The binder covered a surface of short helices and cysteine-rich loops, where exposed hydrophobic side chains lay among accessible backbone groups. This surface belongs to a 4Fe-4S ferredoxin-type domain-containing protein from Pseudomonadota. All structures and binding effects described here were predicted by computation, not measured.

Target sequence: MKYAITDKCVGCHACLLVCPSNAVFADPDNPKQFMIHPRRCTGCEDKFADPQCASICPVEEAIVNESAMAVNPLGSLTGIELRREC

Starting minibinder, 94 residues: SPPPYPNEKYKSPKVIKRLRRRYRKYVKALEKLIKEIKKSKSKYKEDILIIAKRNKLDTLVGYLESVLANVSSVEEAIEIIEKYIKRIKKKLNQ

Predicted structure:
Amino acid sequence: MKYAITDKCVGCHACLLVCPSNAVFADPDNPKQFMIHPRRCTGCEDKFADPQCASICPVEEAIVNESAMAVNPLGSLTGIELRREC
Amino acid sequence: SPPPYPNEKYKSPKVIKRLRRRYRKYVKALEKLIKEIKKSKSKYKEDILIIAKRNKLDTLVGYLESVLANVSSVEEAIEIIEKYIKRIKKKLNQ
């Protein structure tokens, strides 16, 4: 399974630090936006139960799978912020 | 430019140790930031960015800007960052 980074990315560099296949890079046109190289992404399936980029990413909906579904959906990381939307 | 082909084995114990060390270093940076924010006793959430830069935690600035956009107080920012630290620590203990 391959993963991608959405425009919710805040440029914190965390996913770059932990990607085991070095698939993460900064968007050359927007250095606060990171991207995943699809050919380099292995889905972390060899040694890890889950994608390492999503495990460390602090931003909900910033990491999506091949079905464009968020690995960290709204409310999954910050329970307090979910209630404020209302 | 991108690094060479990913022929490095992810299953190597050395690679796994290096990644866990990076996670631990990142957690320690966040914990240092929390400690310094609490010591400052600042009432202004914007001081969090200043504190981060003074402590050479510049890589956290993008994340902190996102946190600050979604909170109205220093206390709310601390709460969010502490939850993030706990999540990463759980991951390290797997």
């Amino acid at each position: 399974m391959k993963y991608a980074i959405t425009d919710k990315c805040v440029g914190c560099h965390a996913c770059l630090l932990v990607c085991p296949s070095n698939a993460v890079f900064a968007d050359p046109d927007n250095p606060k936006q990171f991207m995943i190289h699809p050919r380099r992404c292995t889905g972390c399936e060899d040694k890890f139960a889950d994608p390492q980029c999503a495990s460390i990413c602090p931003v909900e909906e910033a990491i999506v799978n091949e079905s464009a579904m968020a690995v960290n959906p709204l409310g999954s990381l910050t329970g307090i912020e979910l209630r404020r939307e209302c | 430019s991108p690094p060479p082909y990913p022929n490095e084995k992810y299953k190597s114990p050395k690679v796994i140790k290096r990644l866990r060390r990076r996670y631990r270093k990142y957690v320690k940076a966040l914990e240092k930031l929390i400690k310094e924010i609490k010591k400052s006793k600042s009432k202004y959430k914007e001081d969090i960015l200043i504190i981060a830069k003074r402590n050479k935690l510049d890589t956290l600035v993008g994340y902190l800007e996102s946190v600050l956009a979604n909170v109205s107080s220093v206390e709310e920012a601390i709460e969010i960052i502490e939850k993030y630290i706990k999540r990463i620590k759980k991951k390290l203990n797997q």

On the binder's first helix, Leu19, Tyr23 and Tyr26 lay across a patch including target Ala14, Val18 and Ile56. Tyr63 on the third helix and Tyr84 on the fourth met target Pro58, while binder Arg87 and Lys91 made polar contacts nearby. Each trial began from the best design so far and was compared with it, and only improvements were carried forward.

Trial 1, Tyr26→Leu + Arg87→Glu, was expected to reduce affinity greatly. Tyr26 had rested on target Ala14 and Ile56, and Arg87 had hydrogen-bonded to the backbone of target Ser55 and Cys57. The variant could not be placed reliably. Glutamate cannot donate such bonds, a plausible cause, though either edit may have contributed.

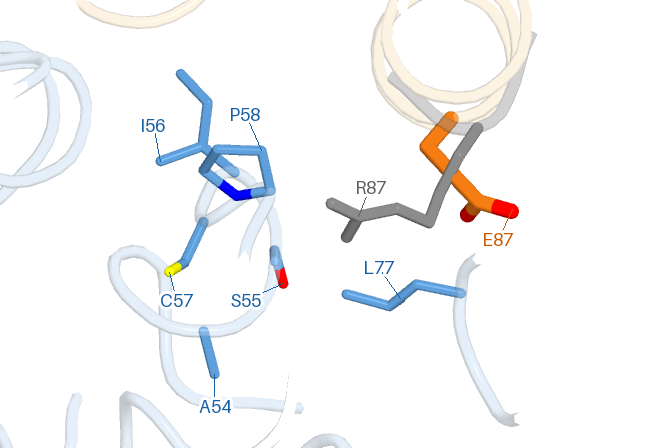
Arg87→Glu on the earlier pose, with the old side chain gray, the new one orange, and target residues including Ser55 and Cys57 blue. In every panel, a dashed line is a polar contact in that particular model; only those that persist from model to model count as bonds in the text.

In trial 2, Tyr23→Leu + Tyr26→Asn left predicted binding about unchanged. The binder shifted: position 23 traded target Val18, Ile56 and Gln52 for Ala14 and Leu17, while Asn26 only grazed target Cys12. New hydrogen bonds from binder Lys11 to the target backbone may have compensated.

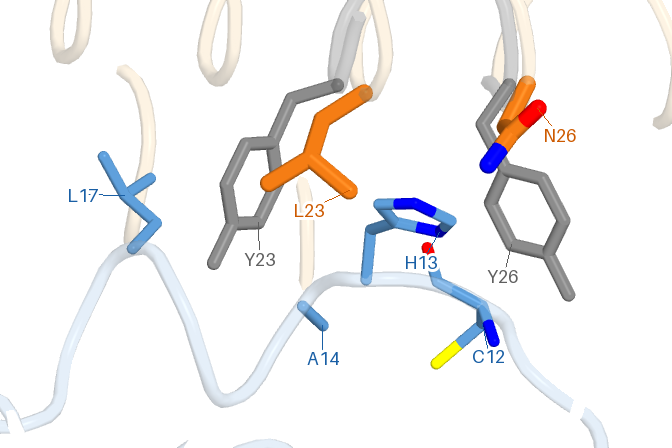
Tyr23→Leu + Tyr26→Asn near target Cys12, Ala14 and Leu17, with the old binder overlaid on the new pose.

Trial 3, Tyr84→Ile, lowered predicted affinity, and no dependable pose emerged. The tyrosine had leaned on target Pro58 and hydrogen-bonded to the backbone of target Ile56. Isoleucine, shorter and lacking a hydroxyl, presumably could not do both jobs.

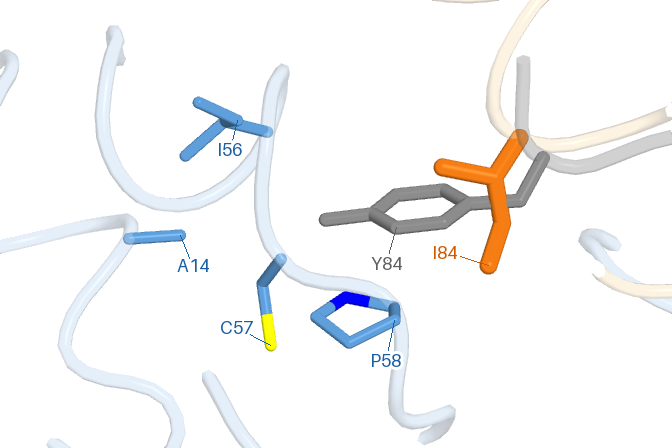
Tyr84→Ile on the earlier pose, near target Ile56 and Pro58.

For Tyr26→Trp + Glu65→Val in trial 4, the predicted effect was negative. A larger ring may have crowded target Ala14 and Ile56, and valine could not keep the third helix's salt bridge to target Lys32. With the placement uncertain, both explanations remained conjecture.

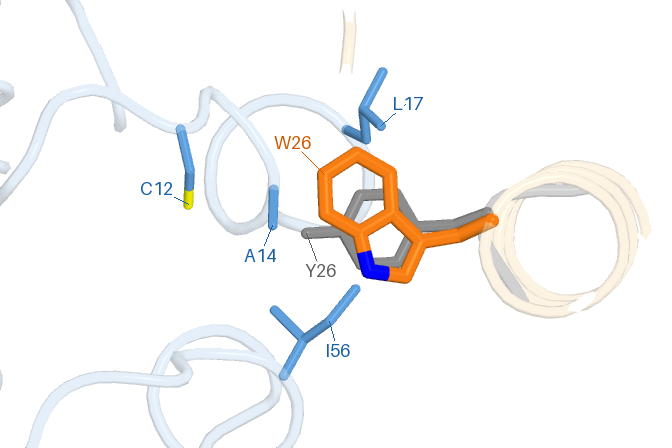
Tyr26→Trp on the earlier pose, near target Ala14 and Ile56.

Arg87→Val, in trial 5, was expected to hurt. There was no reliable pose, but this single edit showed that the arginine mattered to the prediction, probably because its long side chain both donated hydrogen bonds to the target backbone and reached target Leu77.

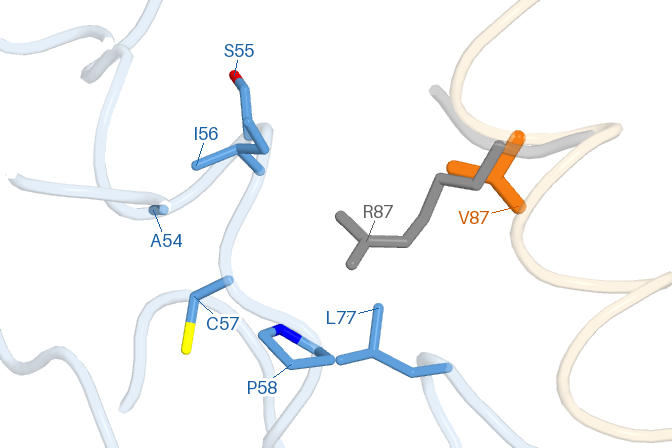
Arg87→Val on the earlier pose, near target Ser55, Cys57 and Leu77.

Trial 6, Leu19→Ile + Thr59→Tyr, improved predicted binding, and both edits were kept. Ile19 retained target Val18 and Pro20 but lost Phe48, and binder Tyr23 lost its hydrogen bonds to target Gln52. On the third helix, Thr59 had scarcely reached target Cys12, whereas Tyr59 lay against target His13. That new ring contact is an attractive explanation, although neither edit was tested alone.

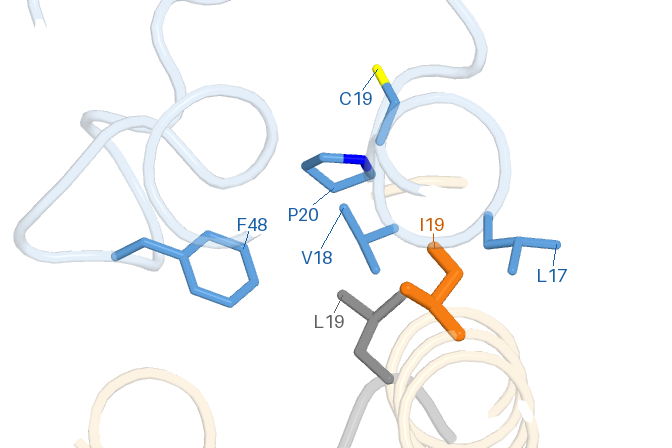
Leu19→Ile beside target Val18, Pro20 and Phe48.

With Tyr84→Phe in trial 7, predicted affinity was lower. The ring stayed on target Pro58, but the hydrogen bond to the backbone of target Ile56 disappeared and the binder shifted. Since only the hydroxyl had been removed, it probably helped hold the fourth helix in register.

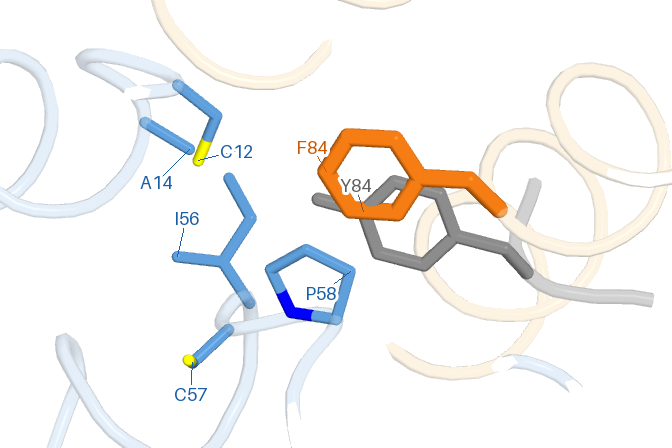
Tyr84→Phe beside target Ile56 and Pro58.

Trial 8, Tyr5→Lys + Arg22→Ala, had an essentially neutral predicted effect. Position 5, in the binder's opening loop, let go of target Arg40, while Ala22 on the first helix still touched target Leu17. Neither original side chain seemed essential, though gains elsewhere, including a hydrogen bond from binder Arg18, may have masked a cost.

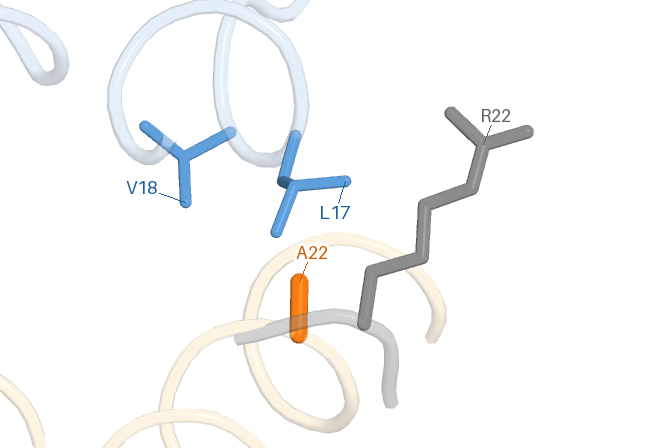
Arg22→Ala beside target Leu17 and Val18.

In trial 9, Tyr63→Lys was expected to reduce affinity sharply, and the binder had no well-defined placement. Aromatic rings sit well against proline, so a flexible, charged chain was probably a poor cover for target Pro58.

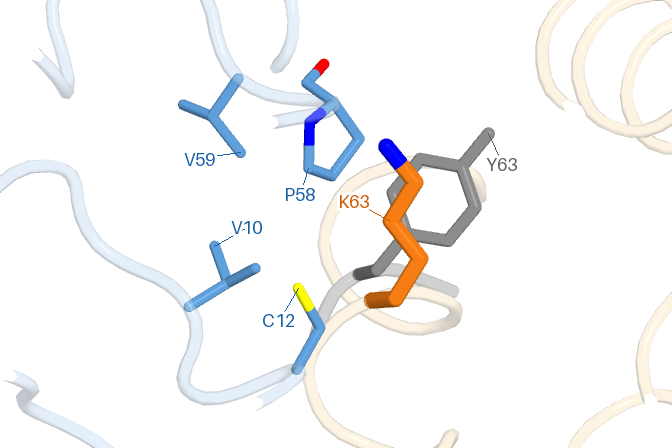
Tyr63→Lys on the earlier pose, near target Val10 and Pro58.

After Tyr5→Leu + Lys91→Asn in trial 10, predicted binding was much the same. Leu5 maintained contact with target Arg40. On the fourth helix, Asn91 gave up the salt bridge to target Asp50 but hydrogen-bonded to the backbone of target Ser55, possibly an even exchange.

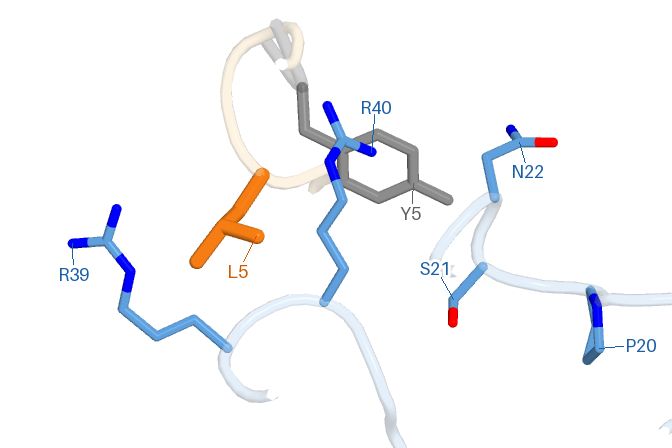
Tyr5→Leu near target Arg39 and Arg40.

Trial 11, Tyr23→Leu, left predicted affinity about level. Leucine kept the contacts with target Val18 and Ile56, while the binder shifted and rearranged its polar contacts. Hydrophobic coverage seemed to matter more here than the ring itself.

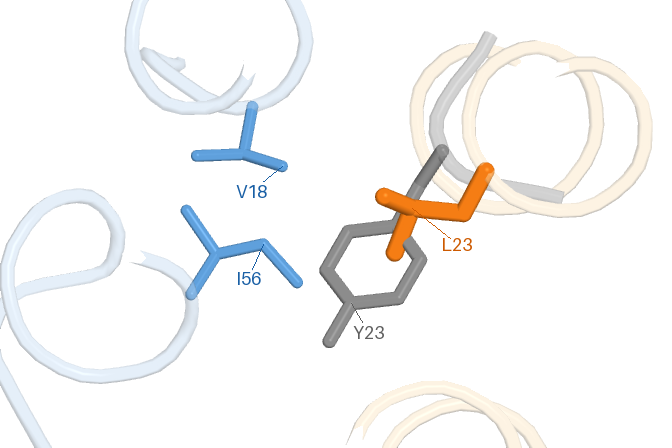
Tyr23→Leu beside target Val18 and Ile56.

Tyr26→Glu + Tyr84→Phe, in trial 12, had a strongly negative predicted effect and gave no trustworthy pose. Phe84 alone had cost less, suggesting that Glu26 added to the damage, perhaps by placing a negative charge where tyrosine had covered target Ala14, Leu17 and Ile56.

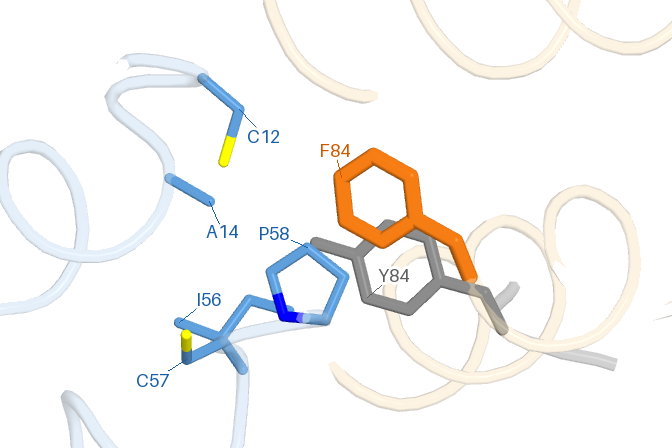
Tyr84→Phe near target Ile56, Cys57 and Pro58.

In trial 13, Tyr84→Arg made predicted affinity much lower. The binder could not be positioned with confidence. Arginine can donate hydrogen bonds, but apparently could not replace a rigid ring that rested on target Pro58 while aiming its hydroxyl at the backbone.

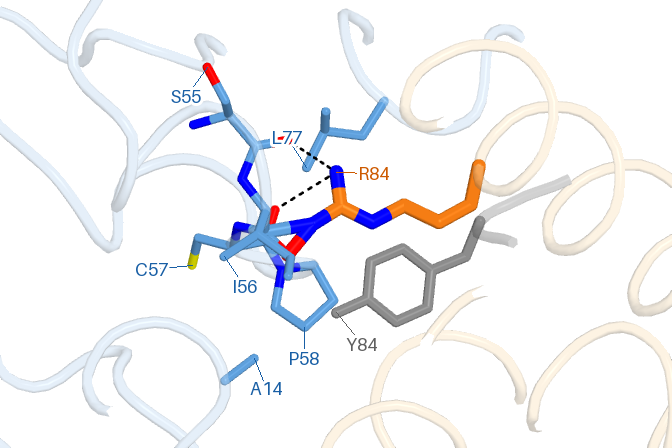
Tyr84→Arg near target Ile56 and Pro58.

Trial 14, Tyr63→His + Tyr84→Arg, was expected to hurt badly. Both tyrosines on target Pro58 were gone, and the pose was unresolved. Arg84 alone had already been very damaging, so this revealed little about histidine.

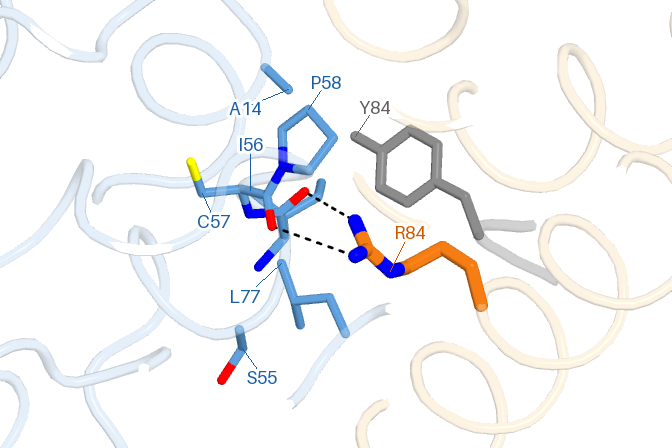
Tyr84→Arg with target Ser55, Ile56, Pro58 and Leu77.

Ser66→Leu + Lys83→Arg, in trial 15, was expected to enhance affinity, and the pair was carried forward. Ser66 on the third helix had lacked a steady partner, whereas leucine reached target Val59, Leu82 and Arg84. On the fourth helix, binder Arg83 hydrogen-bonded to the backbone of target Thr78, a residue the lysine had only brushed. Binder Asn70 also gained a bond to the backbone of target Arg83. Together the edits appeared to engage more of the target's C-terminal loop, though their shares could not be separated.

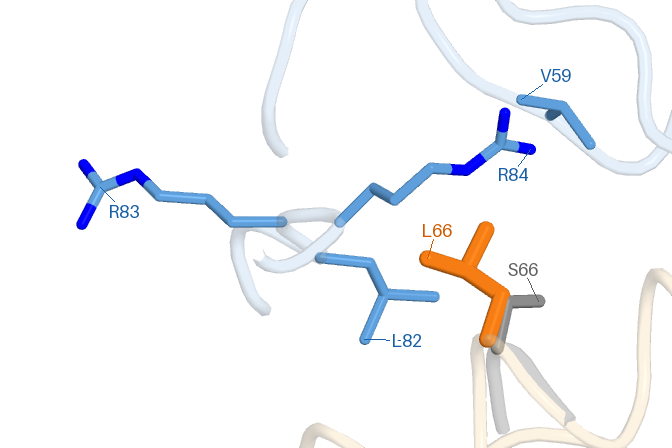
Ser66→Leu beside target Val59, Leu82 and Arg84.

Trial 16, Tyr59→Phe + Asn70→Gln, reduced predicted binding. Phe59 still met target His13, but Gln70 on the third helix lost the bond to the backbone of target Arg83, and binder Leu66 parted from target Leu82 and Arg84. The longer amide may have fitted that loop poorly, although the missing hydroxyl could also have mattered.

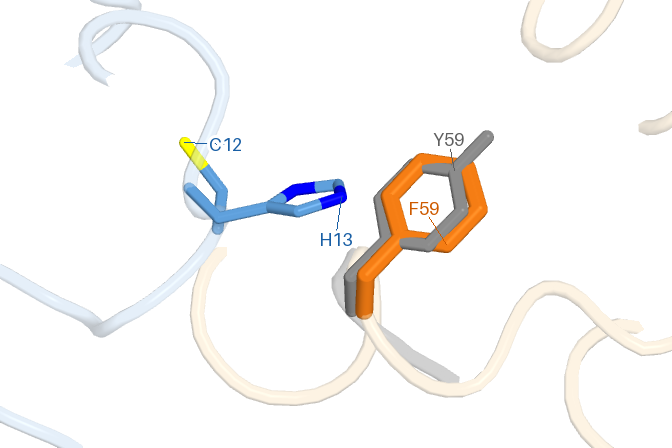
Tyr59→Phe beside target Cys12 and His13.

With Tyr26→Arg in trial 17, predicted affinity was higher, and the edit was kept. Arginine gave up target Leu17 and Ile56, retained Ala14, and lay against Cys12 while hydrogen-bonding to its backbone. Binder Ile19 also picked up target Phe48, and binder Tyr23 regained a bond to target Gln52. Arginine probably suited this site because its aliphatic stem offered some cover while its tip reached a backbone carbonyl.

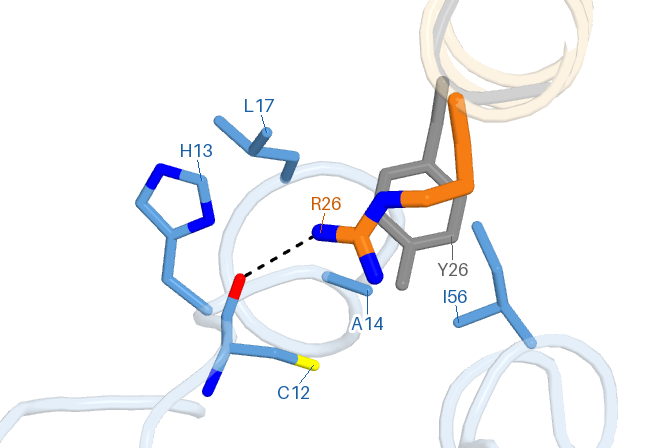
Tyr26→Arg beside target Cys12, Ala14, Leu17 and Ile56.

For trial 18, Tyr63→Leu + Asn70→Pro, the predicted effect was strongly negative. Leu63 still touched target Pro58, but Pro70 exchanged target Leu82 and Arg83, including the hydrogen bond, for target Ile80. Proline lacks the side-chain amide and can distort a helix, but losing the ring at position 63 may equally have contributed.

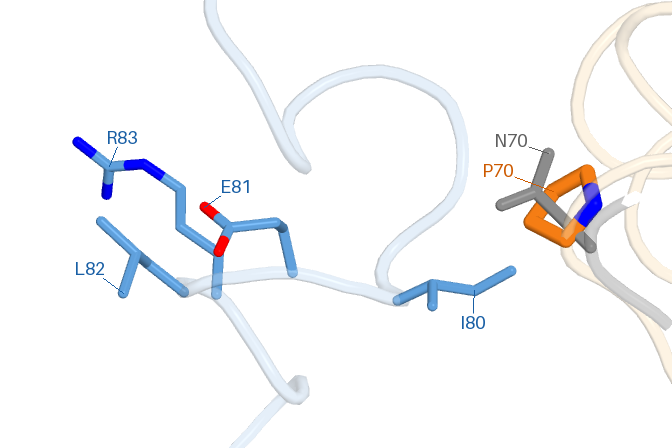
Asn70→Pro near target Ile80, Leu82 and Arg83.

In trial 19, Arg26→Lys + Gly62→Asn greatly reduced predicted binding. Lys26 lost the bond to target Cys12 and hardly reached Ala14, while Asn62 on the third helix gained bonds to the backbone of target Val10 and Gly11. The contacts alone did not explain so large a drop. Lysine may have lacked the necessary geometry, or position 62 may have needed to stay small.

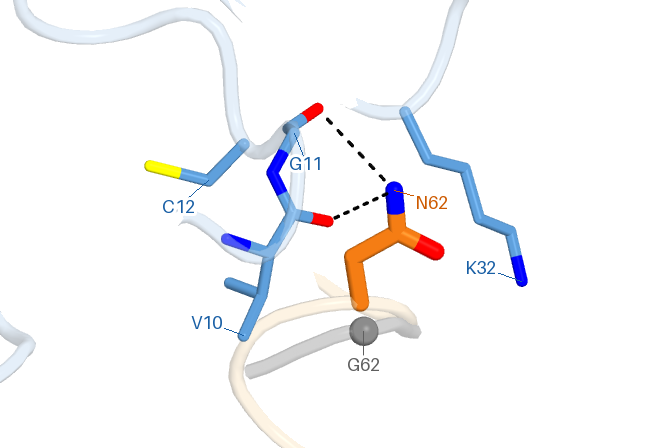
Gly62→Asn beside target Val10 and Gly11.

The best design overall came from trial 17 and carried Leu19→Ile + Tyr26→Arg + Thr59→Tyr + Ser66→Leu + Lys83→Arg. Its predicted affinity was much higher than the starting design's, and its interface was modelled with confidence.

Final sequence: SPPPYPNEKYKSPKVIKRIRRRYRKRVKALEKLIKEIKKSKSKYKEDILIIAKRNKLDYLVGYLELVLANVSSVEEAIEIIERYIKRIKKKLNQ

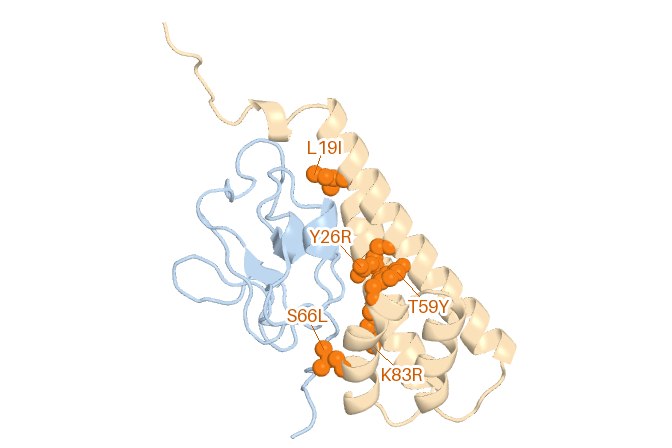
The final complex, with the target pale blue, the binder pale orange and side chains that differ from the start as orange spheres.

The predictions favored a binder that covered the target's hydrophobic residues while hydrogen-bonding to its exposed backbone. Binder Tyr63 and Tyr84 carried the interface at target Pro58, with Tyr84 needing its hydroxyl, and arginine was preferred at binder positions 26 and 87, where it reached the target backbone. Ile19 with Tyr59, and Leu66 with binder Arg83, were favored as pairs, and the case for keeping Asn70 likewise rested on paired edits. Binder positions 5, 22 and 91 tolerated the replacements tried, and position 23 accepted a smaller hydrophobic residue. The predictions argued against replacing Tyr84 or Arg87, putting lysine at position 63 and, less directly, putting an acid at position 26.